The target is a DUF1911 domain-containing protein from Bacteroides: MEVRDKLNTAEKYQSLIDMKRAFISEELKDLGELEQEKILGHPVDDDIIFNISYSIFEEQKAIFIALYSKGEAIRNLIPEYRSLIDYMDKGWNKIGGYVQMIWMLSCGIMLNTPLSEFEKMTVLVKAQGLKDFLIDFLIRYKIPAWDISTNDFVDIRPYKGLQDVILLSKQDKEKAVNRLKTYLSKEWYRGHSDCGWHDNHKTASIHFGYWSFESGALVKILGLDDSSLKGLQYYPYDMVHWDENRNDINNTG

The starting binder is a nanobody (VHH): QVQLVESGGGMVQPGGSLRLSCAASGFYLKYMDMSWVRRAPGKGPEWVSTIDGHEGETSYADSVKGRFTISRDNAKNTLYLQMNSLKPEDTALYYCTAIPASSIFYSPLEPFYWGQGTQVTVSS

Predicted starting complex, target first:
Amino acid sequence: MEVRDKLNTAEKYQSLIDMKRAFISEELKDLGELEQEKILGHPVDDDIIFNISYSIFEEQKAIFIALYSKGEAIRNLIPEYRSLIDYMDKGWNKIGGYVQMIWMLSCGIMLNTPLSEFEKMTVLVKAQGLKDFLIDFLIRYKIPAWDISTNDFVDIRPYKGLQDVILLSKQDKEKAVNRLKTYLSKEWYRGHSDCGWHDNHKTASIHFGYWSFESGALVKILGLDDSSLKGLQYYPYDMVHWDENRNDINNTG
Amino acid sequence: QVQLVESGGGMVQPGGSLRLSCAASGFYLKYMDMSWVRRAPGKGPEWVSTIDGHEGETSYADSVKGRFTISRDNAKNTLYLQMNSLKPEDTALYYCTAIPASSIFYSPLEPFYWGQGTQVTVSS
Repeated sequence: MEVRDKLNTAEKYQSLIDMKRAFISEELKDLGELEQEKILGHPVDDDIIFNISYSIFEEQKAIFIALYSKGEAIRNLIPEYRSLIDYMDKGWNKIGGYVQMIWMLSCGIMLNTPLSEFEKMTVLVKAQGLKDFLIDFLIRYKIPAWDISTNDFVDIRPYKGLQDVILLSKQDKEKAVNRLKTYLSKEWYRGHSDCGWHDNHKTASIHFGYWSFESGALVKILGLDDSSLKGLQYYPYDMVHWDENRNDINNTG
Repeated sequence: QVQLVESGGGMVQPGGSLRLSCAASGFYLKYMDMSWVRRAPGKGPEWVSTIDGHEGETSYADSVKGRFTISRDNAKNTLYLQMNSLKPEDTALYYCTAIPASSIFYSPLEPFYWGQGTQVTVSS
């Protein structure tokens, strides 16, 4: 199996995955005990539940990305992705979680996630009042009645560049693809310079992969010809193309 | 409510020892990367030592390696720093910090949680 992100080896990706799975197993045991104490009416600090749940979500996120980077078949990623949705309920917060939500919605679109599962994420967006043009645009693909509530971005860099891609696609899809190529090659990595994962590639034991899942989602939403993006760094080509029947509306289940 | 409460600071002569403690609440310490950071008079924050979540691997700044030992007691939810062979240069306000273990190579100067600090003064 050939790795998709060559900044790490298959063995290093697998070692990270195994380590994170062991951590999640420990954390789920502790979380289960706390939840049982709560059911019994014993005092439990909800901050502890949140912090364990946050760690589980981040670790499962790293596992999912590392599996993709290692070259895992996309169909085998679907169960891993659905576990992420389940962990978001207690482990995600709009403060600091903006990129996580973009990433989760984008993967949901590319993986043809059933609406009932996808809506677990949109409920969080609404409940916490997250207002963002890109998030609204992504959700609207799955929920056509969803309002575009703002033209603003929580973080303009790099995501405002995708607004250009969307506008160009209405006029000339080839220009939209070229704009997306610039976004990937010149804007994506630098635009995430304040993210904690930004320098992970310098240490193989923690590097799970760099992927612009939002770019793949836009290709699918806008119907772009992404042949010139295949093999381009950060572009999740296989996740866009895994399902031969992706244009079949009955293949959403 | 997340809290980090440092203790064990004080005045000590050069060559002396102190043991700092950091009592944590609002998270299980075993799932966090825990660090000591110090701020000397008139200087910015300086990373001292980290013990990572889960496996508990330790690391140290070159200036303290061999003299300081970071440790934790997960059952008591408490972080420690044993400081030996103290020098005047070690005089600082010492903070304990926490960040989820999933964030293991972030800057320890940008943690999720900061304590309020405990003063260590090394003077003749």

Numbering is sequential along each chain and follows no antibody scheme. The site is largely helical, mixing acidic target residues (E26, E27, D30, E59) with nonpolar and aromatic ones (F23, I48, I52, Y54). The binder's CDR1 loop lies against target D30, I48, N51 and I52, CDR2 meets target F23, E27 and E59, and CDR3 reaches target Y54. All structures and binding changes here are computed, and none has been checked by experiment.

## Variant 1

Binder M32 has no steady target contact, and binder P100 rests on target Y54. Is M to F at position 32, with P to N at position 100, an upgrade?

Prediction: Yes, an upgrade, and this becomes the working design. F32 lies against target N51. N100 still touches target Y54 and hydrogen-bonds to target S55 and the N51 backbone. Binder S102 gains a hydrogen bond to target E59, while binder Y113 loses its bond to target N51. The new contacts plausibly outweigh the losses, though neither swap can be credited alone.

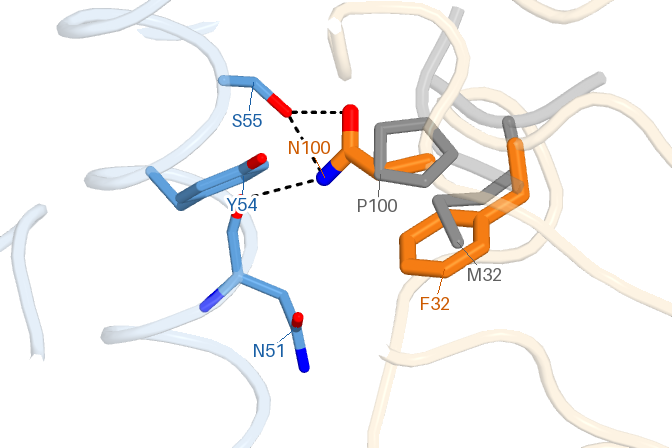
P to N at position 100 and M to F at position 32, with old side chains gray, new ones orange, and target N51, Y54 and S55 blue. Here and below, any dashes link polar atoms that lie close in one sampled model; the text goes by what most predictions agree on, which may be fewer bonds.

## Variant 2

Binder H54 touches target F23 and hydrogen-bonds to target E27 and E59; binder Y106 contacts target V99. Would H to L at position 54, with Y to L at position 106, likely compromise the binder's hold?

Prediction: Yes, likely compromising it severely. L54 keeps only target F23, and L106 merely grazes target Q100 and D194 to G196. Leucine's side chain cannot hydrogen-bond to the glutamates, which may explain part of the drop.

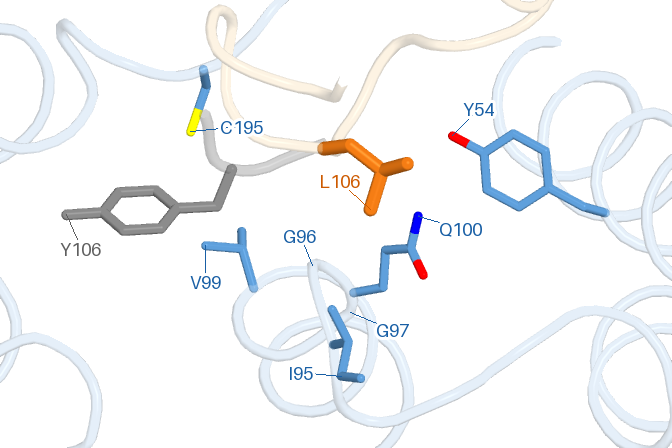
Y to L at position 106, with target G96, V99, Q100 and C195.

## Variant 3

Binder G26 bonds through its backbone to target N51, binder Y28 nestles among target D30, L34, I48 and I52, and binder N100 engages target N51, Y54 and S55. Would G to D at position 26, Y to K at position 28 and N to H at position 100 make the binder better?

Prediction: Probably not; it looks far worse. No reliable bound structure emerges, so contacts cannot explain the result. Trading a ring for a charge beside nonpolar target residues is one possible cost.

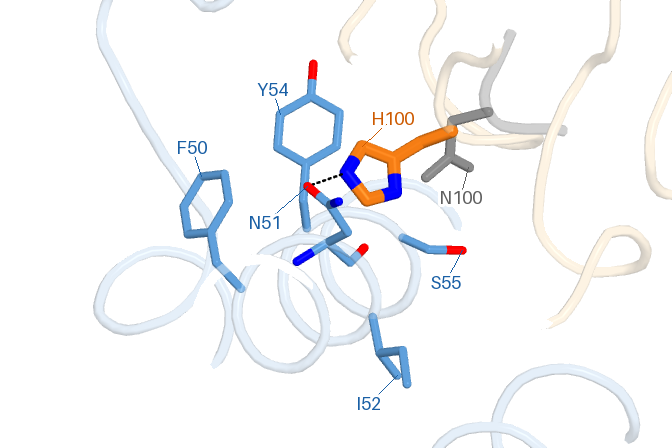
N to H at position 100, with target N51, Y54 and S55.

## Variant 4

Binder I104 lies against target W197 and F208, and its backbone bonds to target E58. Binder E110 has no steady partner. With I to F at position 104 and E to N at position 110, is the variant going to bind worse?

Prediction: Yes, far worse. Its placement on the target is uncertain. Phenylalanine may be too bulky for the space beside the target's rings, but that swap is not tested alone.

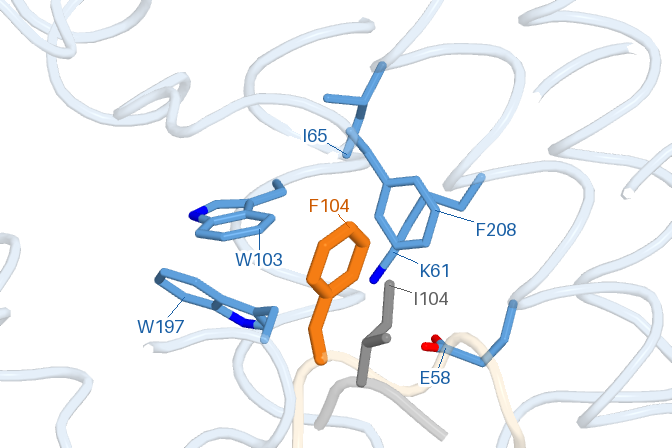
I to F at position 104, with target E58, W197 and F208.

## Variant 5

Binder F32 touches target N51, binder F105 pairs backbones with target G196, and binder S107 hydrogen-bonds to the target D194 backbone. Is F to M at position 32, with F to P at position 105 and S to I at position 107, an upgrade?

Prediction: No, a downgrade. P105 preserves the backbone bond, but M32 has no steady contact, and I107 touches target D194 without bonding to it. Either loss could contribute.

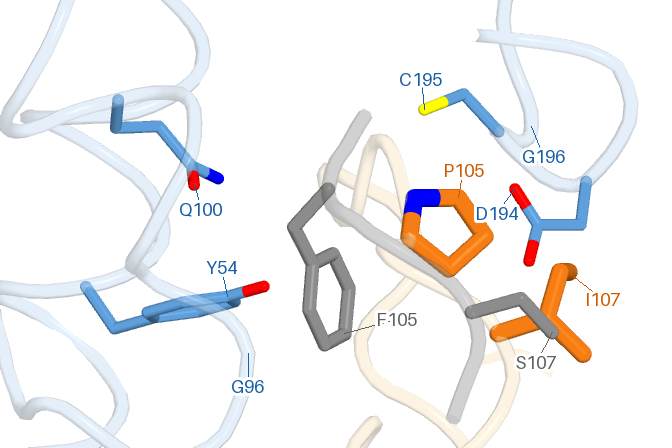
F to P at position 105 and S to I at position 107, with target D194, C195 and G196.

## Variant 6

Binder K30 forms a salt bridge with target D30, and binder P108 leans on target D194. Would K to H at position 30, with P to G at position 108, likely compromise the hold?

Prediction: Yes, probably by a wide margin. The complex cannot be modelled with confidence. Mostly neutral histidine is a poor substitute in a salt bridge, and glycine may loosen CDR3.

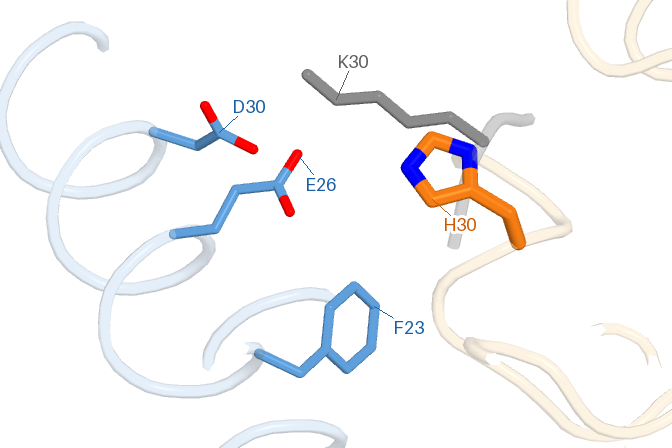
K to H at position 30, with target F23, E26 and D30.

## Variant 7

Binder Y31 touches target E26, E27, D30 and I52, hydrogen-bonding to D30 and the E26 backbone. Binder F32 and N100 both meet target N51. Would Y to R at position 31, F to V at position 32 and N to T at position 100 make the binder better?

Prediction: Probably not; it looks much worse. No dependable binding arrangement appears. Arginine complements the nearby acids in charge but may miss tyrosine's fit, and the other swaps could also matter.

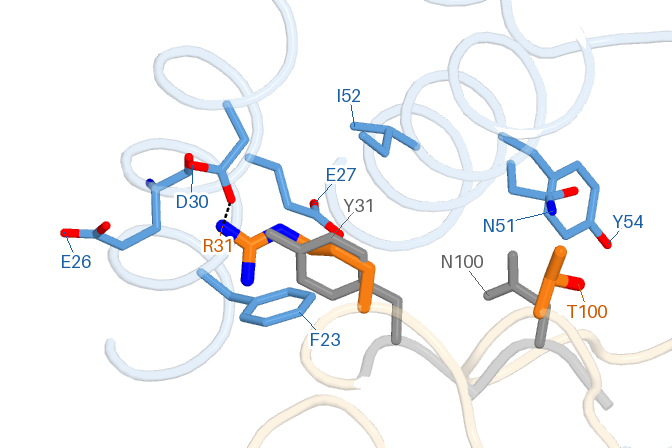
Y to R at position 31 and N to T at position 100, with target E26, D30, N51 and Y54.

## Variant 8

Binder Y31 again starts between the target's acidic helix and I52, with binder N100 bonded to target N51 and S55. With Y to R at position 31 and N to D at position 100, is the variant going to bind worse?

Prediction: Yes, much worse. Even with binder F32 retained, the bound geometry is unresolved. Losing tyrosine remains a suspect, and aspartate brings negative charge to an already acidic site.

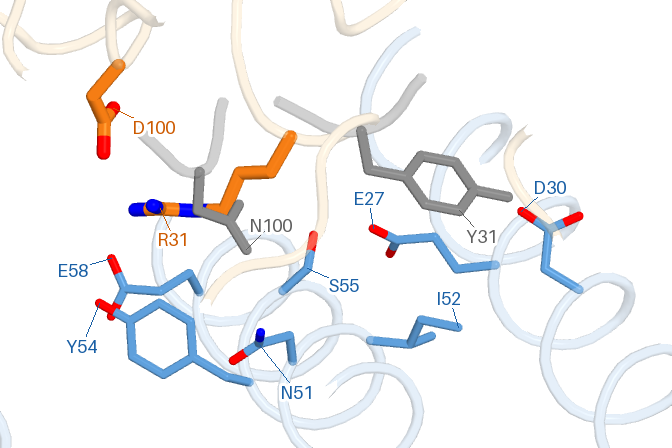
Y to R at position 31 and N to D at position 100, with target D30, N51, S55 and E58.

## Variant 9

Binder Y28 and Y31 both contact target D30 and I52, while binder F105 shares a backbone bond with target G196. Is Y to L at position 28, with Y to G at position 31 and F to T at position 105, an upgrade?

Prediction: No, a steep downgrade. The binder cannot be placed reliably. Removing both CDR1 tyrosines plausibly strips away much of that loop's contact surface.

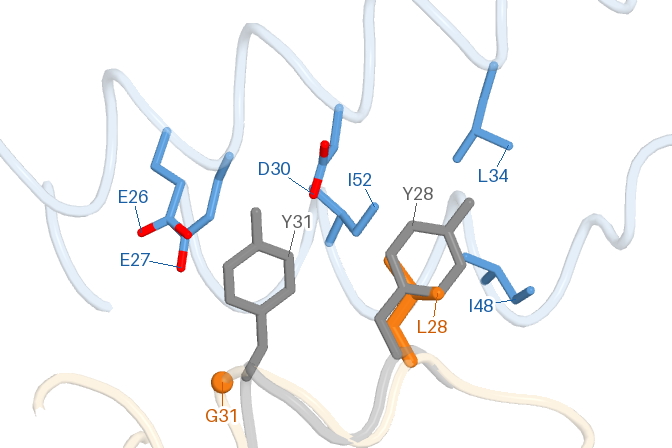
Y to L at position 28 and Y to G at position 31, laid onto the earlier design's pose, with target E26, D30, I48 and I52.

## Variant 10

Binder Y31 bonds to target E26 and D30, binder F32 meets target N51, and binder S102 touches target S55 and bonds to target E59. Would Y to V at position 31, F to S at position 32 and S to A at position 102 likely compromise the hold?

Prediction: Yes, likely compromising it badly. There is no trustworthy structure to inspect. Every swap shrinks a side chain, so lost packing and hydrogen bonding are reasonable guesses.

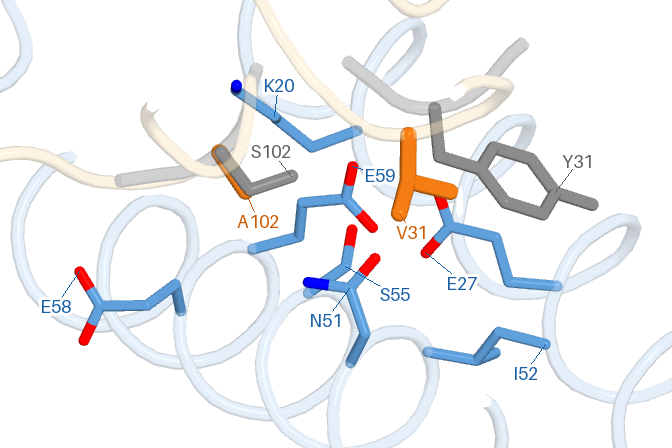
Y to V at position 31 and S to A at position 102, with target E27, I52, S55 and E59.

## Variant 11

Binder S103 hydrogen-bonds to target Y54, and binder F105 pairs backbones with target G196. Would S to Y at position 103 and F to T at position 105 make the binder better?

Prediction: Probably not; it looks far worse. The binder shifts, and both new residues touch the same partners without hydrogen bonds. Binder N100 also loses its bond to target N51, suggesting that the disturbance spreads along CDR3.

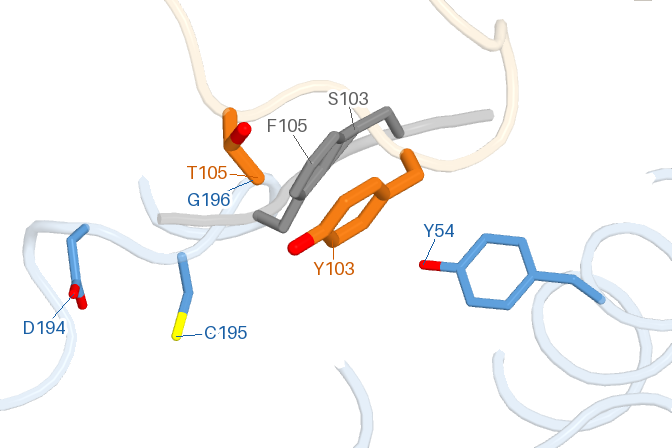
F to T at position 105 and S to Y at position 103, with the old binder laid onto the new pose beside target Y54 and G196.

## Variant 12

Binder Y28 covers target D30, L34, I48 and I52, and binder S103 bonds to target Y54. With Y to N at position 28 and S to T at position 103, is the variant going to bind worse?

Prediction: Yes, far worse. How it would sit is unclear. Threonine retains a hydroxyl, whereas small, polar asparagine seems ill suited to the nonpolar patch, making it the likelier cause.

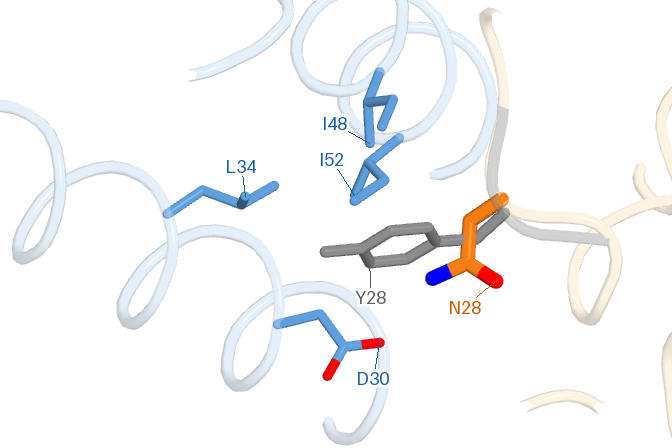
Y to N at position 28, laid onto the earlier design's pose, with target D30, L34, I48 and I52.

## Variant 13

Binder F32 and N100 engage target N51, and binder H54 bonds to target E27 and E59. Is F to M at position 32, with H to Y at position 54 and N to P at position 100, an upgrade?

Prediction: No, a downgrade. In a shifted pose, M32 only brushes target N51, and P100 keeps just target Y54. Binder Y54 contacts target M19 and F23 but bonds to neither glutamate. As in variant 2, losing histidine's polar contacts may contribute.

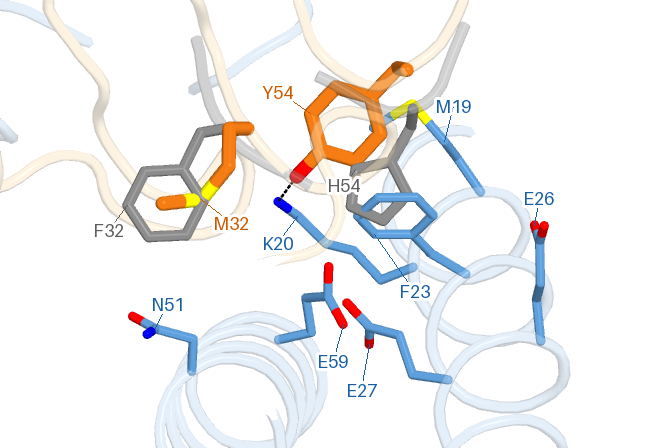
H to Y at position 54 and F to M at position 32, with target M19, F23, E27, N51 and E59.

## Variant 14

Binder L29 has no steady target contact, and binder E55 only skims target F23. Would L to V at position 29, with E to L at position 55, likely compromise the hold?

Prediction: Unlikely; the hold would probably tighten, and both swaps join the working design. V29 still lacks a steady partner, but L55 settles against target F23. Binder F105 gains contacts with target V99, Q100 and W197, while binder P108 leaves target D194. Leucine probably suits an aromatic ring amid acids better than glutamate does, although V29 could help indirectly.

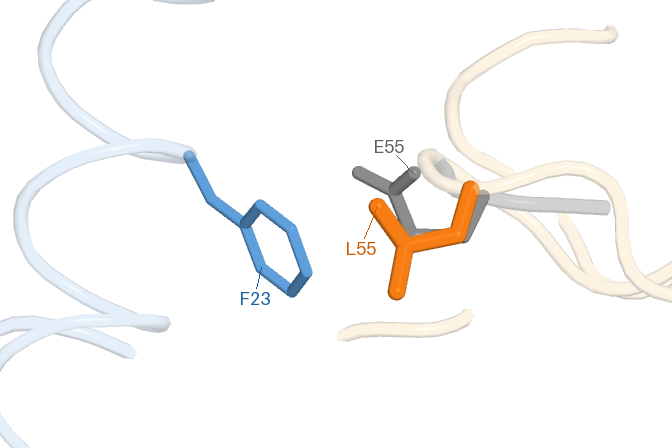
E to L at position 55, with target F23.

## Variant 15

In this working design, binder S103 bonds to target Y54, and binder Y106 rests against target G196. Would S to F at position 103 and Y to S at position 106 make the binder better?

Prediction: Probably not; it looks about unchanged, and the swaps are not kept. The positions trade jobs: F103 contacts target G196, and S106 hydrogen-bonds to target Y54. Each may compensate for the other.

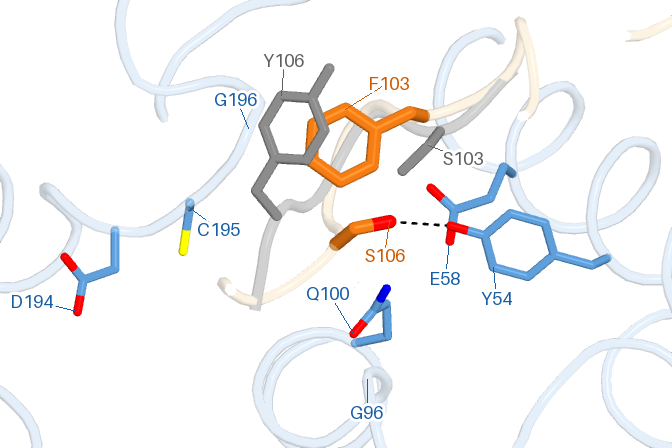
Y to S at position 106 and S to F at position 103, with target Y54, E58 and G196.

## Variant 16

Binder N100 touches target Y54 and bonds to target S55, binder A101 has no steady contact, and binder E110 now bonds to target Y54. With N to P at position 100, A to P at position 101 and E to N at position 110, is the variant going to bind worse?

Prediction: No, far better, and it becomes the working design. The pose shifts, setting P100 against target Y54 and E58, and P101 against target S55 and E59. N110 has no steady partner. Binder H54 gains a bond to target E26 as binder K30 loses a salt bridge there, and binder S102 switches its bond from target E59 to K20.

Adjacent prolines may stiffen CDR3 in a shape that fits the helix. P100 and N110 each also appear in a poorer variant, so context seems to matter, and no single swap earns the credit.

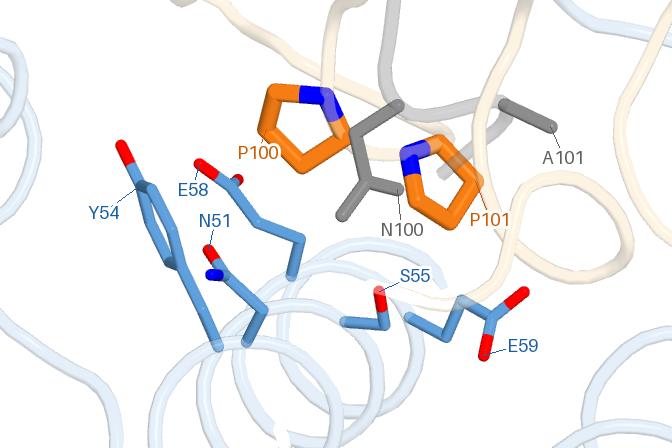
N to P at position 100 and A to P at position 101, with target Y54, S55, E58 and E59.

## The design and the site

Variant 16 is the overall best, predicted to bind far better than the start: QVQLVESGGGMVQPGGSLRLSCAASGFYVKYFDMSWVRRAPGKGPEWVSTIDGHLGETSYADSVKGRFTISRDNAKNTLYLQMNSLKPEDTALYYCTAIPPSSIFYSPLNPFYWGQGTQVTVSS

It carries V29, F32, L55, P101 and N110, with position 100 back at its original proline.

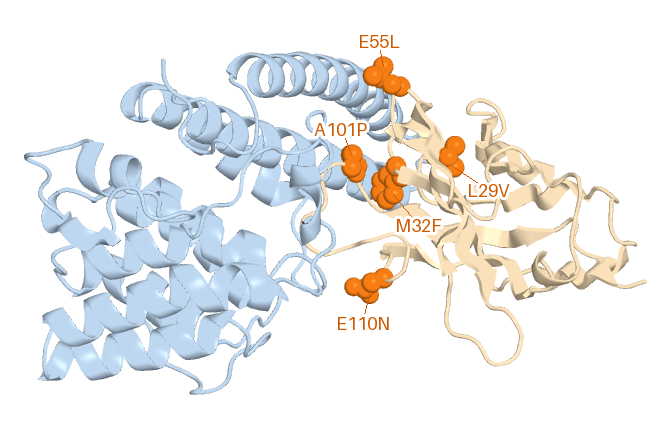
The whole final complex, with the target pale blue, the binder pale orange, and side chains that differ from the start as orange spheres.

The predictions favor an aromatic CDR1: binder Y28 over target I48 and I52, Y31 bonded to target E26 and D30, and F32 against target N51, with binder K30 supplying a positive charge for target D30. In CDR2, they favor histidine at position 54 for the target's glutamates and nonpolar leucine at position 55 for target M19 and F23. In CDR3, they favor prolines at positions 100 and 101 along the target helix, isoleucine at position 104 against target W197, and backbone bonds from binder I104 and F105 to target G196.

Because the swaps come in groups, the cautions are inferences too. The predictions argue against removing the CDR1 tyrosines, giving up binder K30 or H54, enlarging binder I104, or disrupting the backbone pairing with the target's G196 loop.